Biochemist: The target is the sulfurtransferase TusA from Alphaproteobacteria: MINKIHELDLLGLKCPLPVLRANKKLKEFNKNEVVHILVNDPAAPEDFKTFCETKKYKLISTKKNADHTIITIKT

The starting minibinder is: QDFDLYYIMYKMLQRRMREQGLTLEEAKREFEEAFEEDMRQARETGDEDMAEEARLAKDFMRDIVEENLKRNRLN

The predicted pose of the binder on its target:
């Protein structure tokens, strides 16, 4: 079985909502699981950087596309 | 009490103030508007759990701001 990869659709949400939703949802996951977080708020990359530093999640990548950003975190 | 989330929320609030040249009350109002929009969207889809989470997040923001004002007055 492939390791679980989660997707969290937070498109349309503005600061601080993406971080608040992620904080609640990520508590449901086990350690070392990968989560793809979909956002389009320009503030979200920096917000998630602060979030990961404080919660000690690993920020794997931030990939910006034309319409949205995918933030990948390892719990 | 989730002190990590208080810290994260406060940092996001401070960043908004600094980047946008806002007072604390103005930045708080912007975050509250995001919570209110989230509640409206949740009600339109009939997702009562999401609406309750948005309401709690709004109350949480109010508590953060009030606590930080008290700390600044007390040494």
């Amino acid at each position: 079985m492939i390791n679980k990869i989660h997707e969290l659709d937070l498109l349309g949400l503005k600061c601080p909502l993406p971080v608040l939703r992620a904080n609640k949802k990520l508590k449901e996951f086990n350690k070392n699981e990968v989560v793809h977080i979909l956002v389009n708020d320009p503030a979200a990359p920096e917000d998630f950087k602060t979030f990961c530093e404080t919660k000690k999640y690993k920020l794997i990548s931030t990939k910006k596309n034309a319409d949205h950003t995918i933030i990948t975190i390892k719990t | 009490q989730d002190f990590d989330l208080y810290y994260i929320m406060y940092k996001m609030l401070q960043r908004r103030m600094r980047e946008q040249g806002l007072t604390l009350e103005e930045a708080k109002r912007e975050f509250e508007e995001a919570f209110e929009e989230d509640m409206r969207q949740a009600r339109e889809t009939g997702d009562e759990d999401m609406a309750e989470e948005a309401r709690l997040a709004k109350d949480f923001m109010r508590d953060i701001v009030e606590e930080n004002l008290k700390r600044n007055r007390l040494n």

Structural biologist: All structures and binding outcomes here are predictions, with no measurements behind them.

Biochemist: Does D38N/D49R increase binding, decrease it or leave it unchanged?

Structural biologist: Predicted binding increases greatly, making this the working design. Binder Asp38 forms a salt bridge with target Arg21; in a shifted pose, Asn38 instead hydrogen-bonds to the target's backbone at Lys14 and Cys15. Binder Arg49 reaches target Arg21 despite their like charges, whereas Asp49 has no stable partner. The amide plausibly suits that loop, though neither swap is isolated.

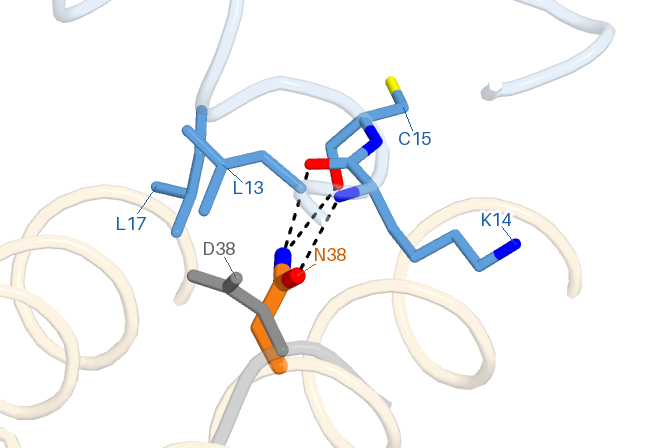
D38N near target Leu13, Lys14, Cys15 and Leu17, with the old binder overlaid on the new pose, the old side chain gray, the new orange and target residues blue. The close-ups each come from a single predicted structure, whose polar contacts are dashed; the discussion ignores those that don't recur across predictions.

Biochemist: Is N38Q/M50W tighter or looser than the working design?

Structural biologist: Much looser, as modelled. The binder's longer Gln38 loses the backbone hydrogen bonds, and Trp50 lies against target Arg21, leaving Met50's place by target Leu13 and Leu17. The pose moves too. Either larger side chain could spoil the fit.

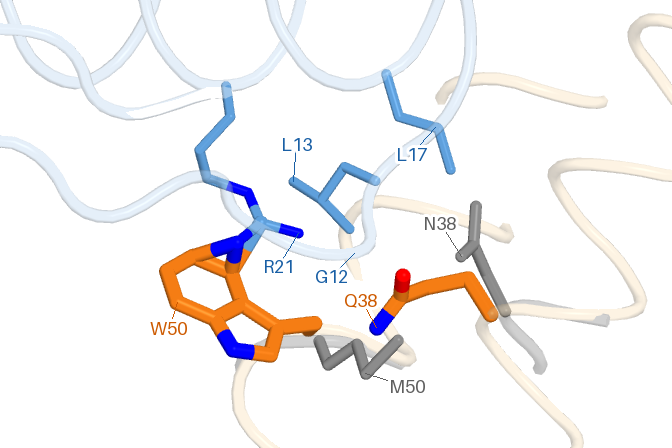
N38Q/M50W near target Gly12, Leu13, Leu17 and Arg21, with the old binder overlaid on the new pose.

Biochemist: What would you expect from D4E/A54T?

Structural biologist: Probably stronger binding, so both swaps carry forward. Binder Glu4 keeps Asp4's salt bridges to target Lys27 and Lys55, and its longer chain also rests against the latter. Binder Thr54, like alanine, only grazes target Leu17. Elsewhere, binder Met12 gains target Pro16 and Val19, so improved nonpolar packing may contribute.

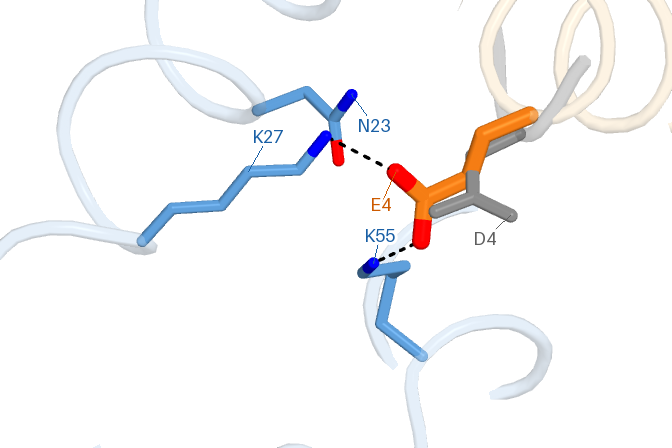
D4E beside target Asn23, Lys27 and Lys55.

Biochemist: How would you classify the effect of R49E/T54A?

Structural biologist: A large decrease in predicted binding. Binder residue 49 trades its contact with target Arg21 for a salt bridge to target Lys24, while binder residue 54 stays marginal. The binder's Glu53 also stops packing against that arginine. An attractive new charge pair apparently cannot offset the other changes.

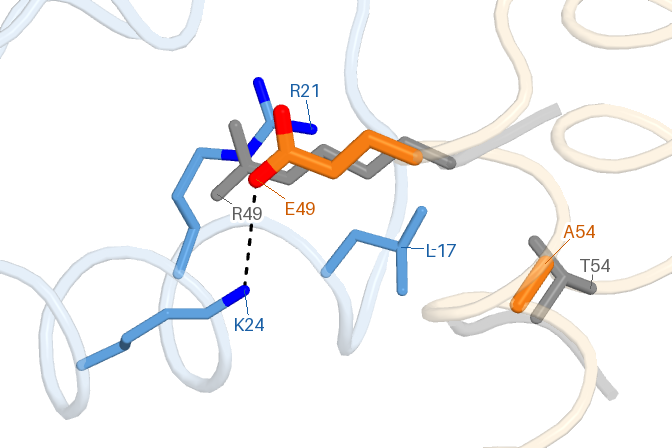
R49E/T54A with target Leu17, Arg21 and Lys24.

Biochemist: Does R15E/R49I bind more tightly or more loosely?

Structural biologist: Neither; computed affinity is similar, and the working design stays. Binder Arg15's salt bridges to target Glu46 and Glu53 give way to a contact with target Thr50, and binder Ile49 only brushes target Arg21. Relief of arginine's like-charge contacts, or a new hydrogen bond from binder Gln20 to target Glu46, may compensate.

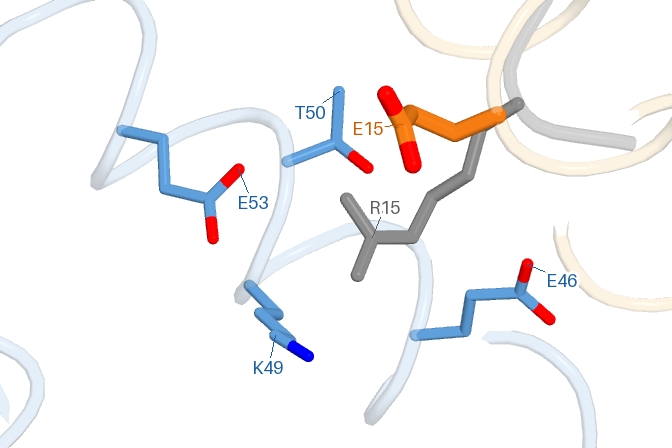
R15E among target Glu46, Lys49, Thr50 and Glu53.

Biochemist: What should happen with Y7W/A57R?

Structural biologist: Expect much weaker binding. Binder Tyr7 rests on target Thr54, which tryptophan hardly reaches. Binder Ala57 sits against target Pro16, whereas arginine only skims target Leu20 and Asn23, and the pose changes. I infer that one or both sites accommodate the extra bulk poorly.

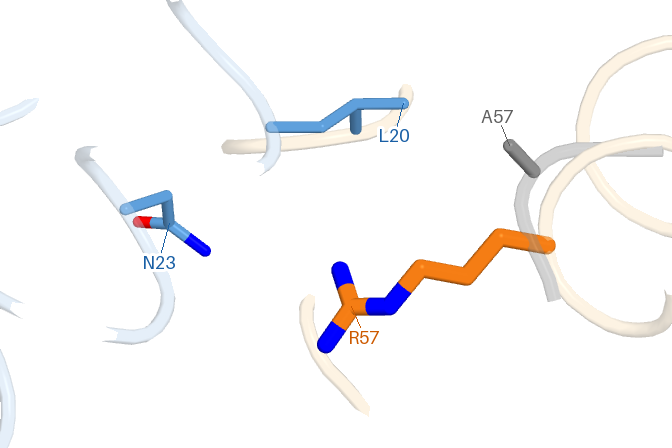
A57R near target Leu20 and Asn23, with the old binder overlaid on the new pose.

Biochemist: Does binding rise, fall or hold with N38R/T54H?

Structural biologist: It is predicted to fall sharply. Binder Arg38 gives up asparagine's backbone hydrogen bonds and brings positive charge near target Arg21. Binder His54 loses even threonine's faint contact with target Leu17, and the binder repositions. This again suggests the loop prefers asparagine, though a second swap again clouds the comparison.

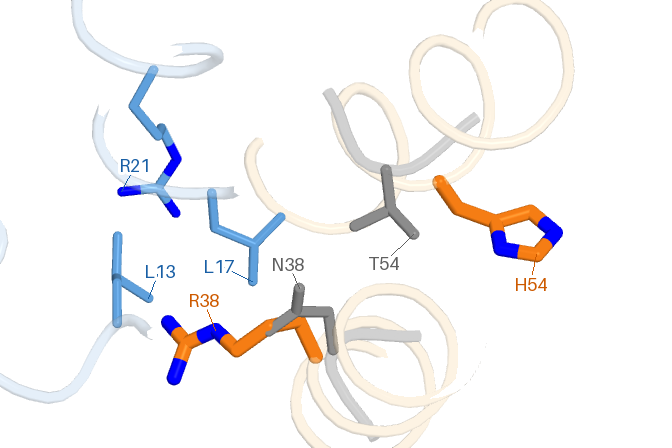
N38R/T54H near target Leu13, Leu17 and Arg21, with the old binder overlaid on the new pose.

Biochemist: Is L5V/A34Y a tighter or looser binder?

Structural biologist: Neither, by prediction, so it is set aside. The binder's shorter Val5 keeps target Leu20 but loses target Asn23, which binder Ile8 picks up. Binder Tyr34 touches target Cys15 just as alanine does, so the ring finds no additional partner.

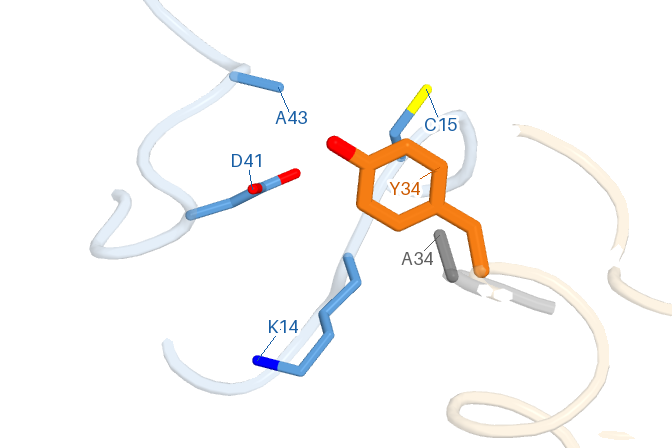
A34Y with target Lys14, Cys15, Asp41 and Ala43.

Biochemist: What do you expect of R15Q/R49W?

Structural biologist: Far weaker binding is predicted. Binder Gln15 replaces two salt bridges with a hydrogen bond to target Glu46, while binder Trp49 lies against target Arg21, as arginine does. R15E/R49I loses the same bridges without a net penalty, so these contacts don't fully explain the drop.

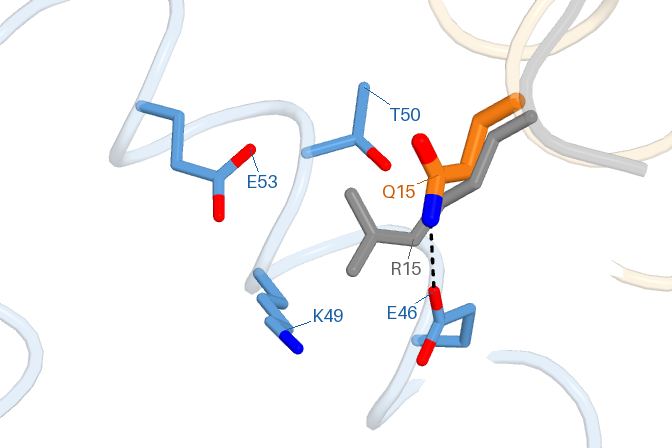
R15Q among target Glu46, Lys49, Thr50 and Glu53.

Biochemist: How would you classify binding after K11R/F35L?

Structural biologist: Essentially unchanged in the prediction, so the working design stands. Binder Lys11 scarcely meets the target, while Arg11 hydrogen-bonds to target Thr54. Binder Leu35 preserves phenylalanine's contact with target Pro16, suggesting that this contact needs no aromatic ring.

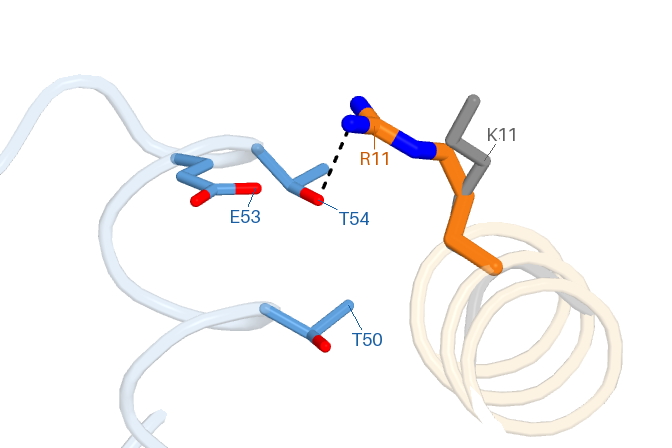
K11R beside target Thr50, Glu53 and Thr54.

Biochemist: And M9F/K11R, tighter or looser?

Structural biologist: Tighter, as computed, and it becomes the working design. Binder Phe9 extends methionine's contact with target Pro16 to target Leu20. Binder Arg11, unlike lysine, hydrogen-bonds to target Thr54 and here also pairs with target Glu53, though binder Asn38 loses its bond to target Cys15. Since K11R/F35L brings no gain, the ring's broader hydrophobic coverage may matter, perhaps together with the arginine.

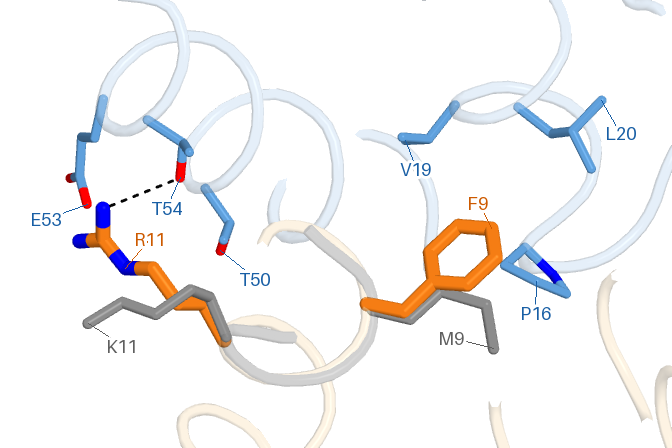
M9F/K11R with target Pro16, Val19, Leu20, Thr50, Glu53 and Thr54.

Biochemist: What would R18K/A34G do?

Structural biologist: Expect roughly unchanged binding; neither swap is kept. Binder residue 18 has no lasting target contact either way. Binder Gly34 lacks the methyl group that meets target Cys15 and only skirts the loop, apparently at little cost.

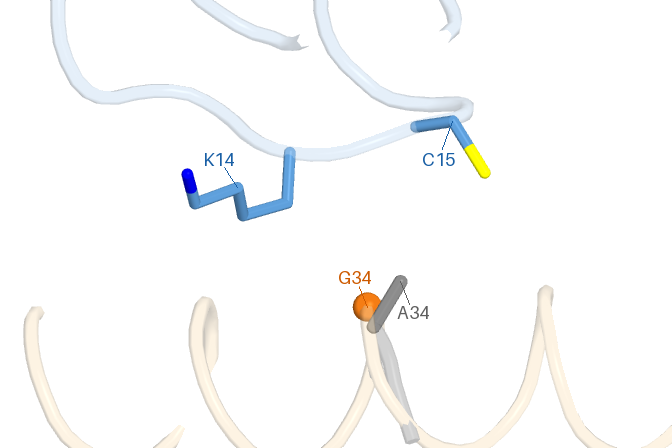
A34G beside target Lys14 and Cys15.

Biochemist: Is binding increased, decreased or unchanged by A34G/M50L?

Structural biologist: About unchanged, as modelled, so we keep the working design. Glycine again reduces contact with target Cys15, while binder Leu50 covers target Leu13 and Leu17 as methionine does. A similarly sized hydrophobic side chain seems sufficient there.

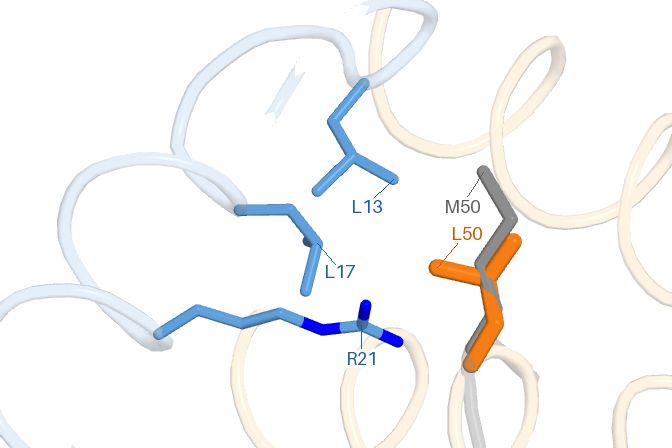
M50L with target Leu13, Leu17 and Arg21.

Biochemist: Does R15F/E53D tighten or loosen binding?

Structural biologist: Neither; predicted affinity roughly matches the working design, which stays. Binder Phe15 leans on target Glu46, giving up arginine's salt bridges and hydrogen bond. Binder Asp53 retains glutamate's bridge to target Arg21 and adds one to target Lys24. The changes may cancel, or both may be small.

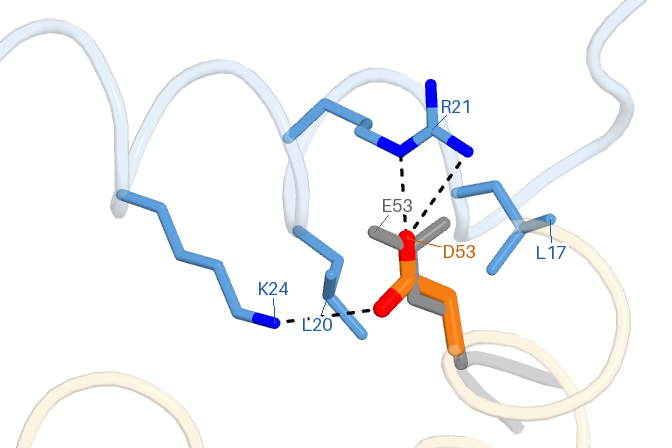
E53D with target Leu17, Leu20, Arg21 and Lys24.

Biochemist: What is your expectation for R16Y/Q41S?

Structural biologist: Expect weaker binding. Binder Arg16's salt bridge to target Asp47 becomes a tyrosine hydrogen bond, and binder Ser41 loses glutamine's slight touch on target Gly12. Binder Phe31 also loses target Pro16, and binder Ala34 loses target Cys15. Both charge pairing and loop packing could account for the decline.

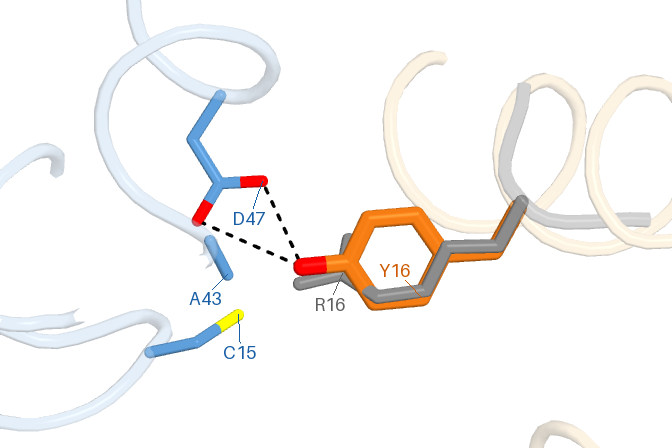
R16Y near target Cys15, Ala43 and Asp47.

Biochemist: How do you classify E37S/E53D?

Structural biologist: Computed binding is about unchanged, and the variant is not adopted. Binder Ser37 contacts target Lys14 as glutamate does. Binder Asp53 again adds a bridge to target Lys24, without evident net benefit.

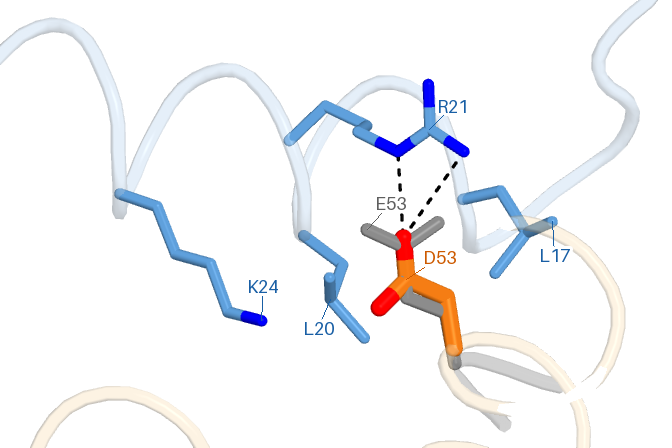
E53D beside target Leu17, Leu20, Arg21 and Lys24.

Biochemist: Is M12L/E53D tighter or looser?

Structural biologist: Neither, by prediction, so the working design holds. Binder Leu12 keeps methionine's contacts with target Asp47 and Thr50 but loses target Pro16 and Val19, consistent with its shorter reach. Binder Asp53's extra bridge to target Lys24 might balance that.

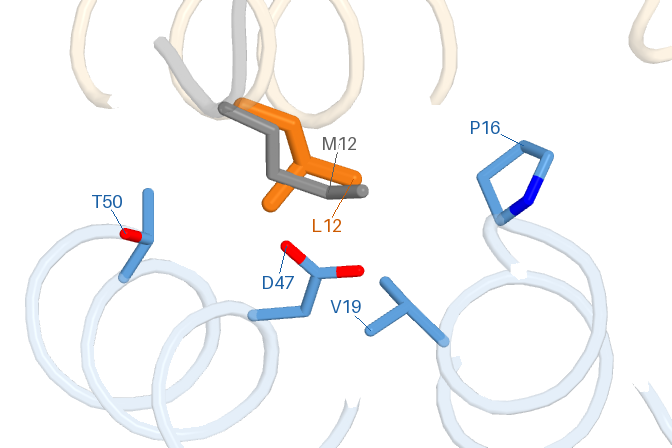
M12L among target Pro16, Val19, Asp47 and Thr50.

Biochemist: Which design is best overall?

Structural biologist: The one carrying D4E/M9F/K11R/D38N/D49R/A54T, with a confidently modelled interface and far better predicted binding than the start: QDFELYYIFYRMLQRRMREQGLTLEEAKREFEEAFEENMRQARETGDERMAEETRLAKDFMRDIVEENLKRNRLN

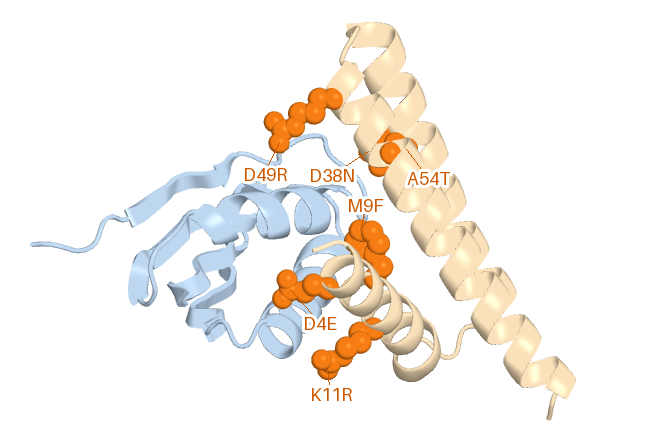
The whole final complex, with the target pale blue, the binder pale orange and side chains that differ from the start as orange spheres.

Biochemist: So what does this target want from a binder?

Structural biologist: The predictions favor hydrophobic coverage of target Pro16 and its neighbors Leu13, Leu17, Val19 and Leu20, supplied by binder Leu5, Phe9, Met12, Phe31, Phe35, Met50 and a small Ala57. They also favor a short amide at binder position 38, bonding to the target's loop backbone.

Along the binder's first helix, Tyr7 and Ile8 cover target Thr54, while binder Glu4, Arg11 and Arg16 pair with target Lys55, Glu53 and Asp47, respectively. Either acidic residue at binder position 53 can meet target Arg21. Binder positions 15 and 34 appear more permissive, and leucine seems tolerated at 12, 35 and 50.

Because the swaps come in pairs, individual warnings remain inferences. Still, the predictions favor avoiding longer side chains at binder position 38, extra bulk at 7, 50 and 57, glutamate or tryptophan at 49, and loss of the positive charge at 16.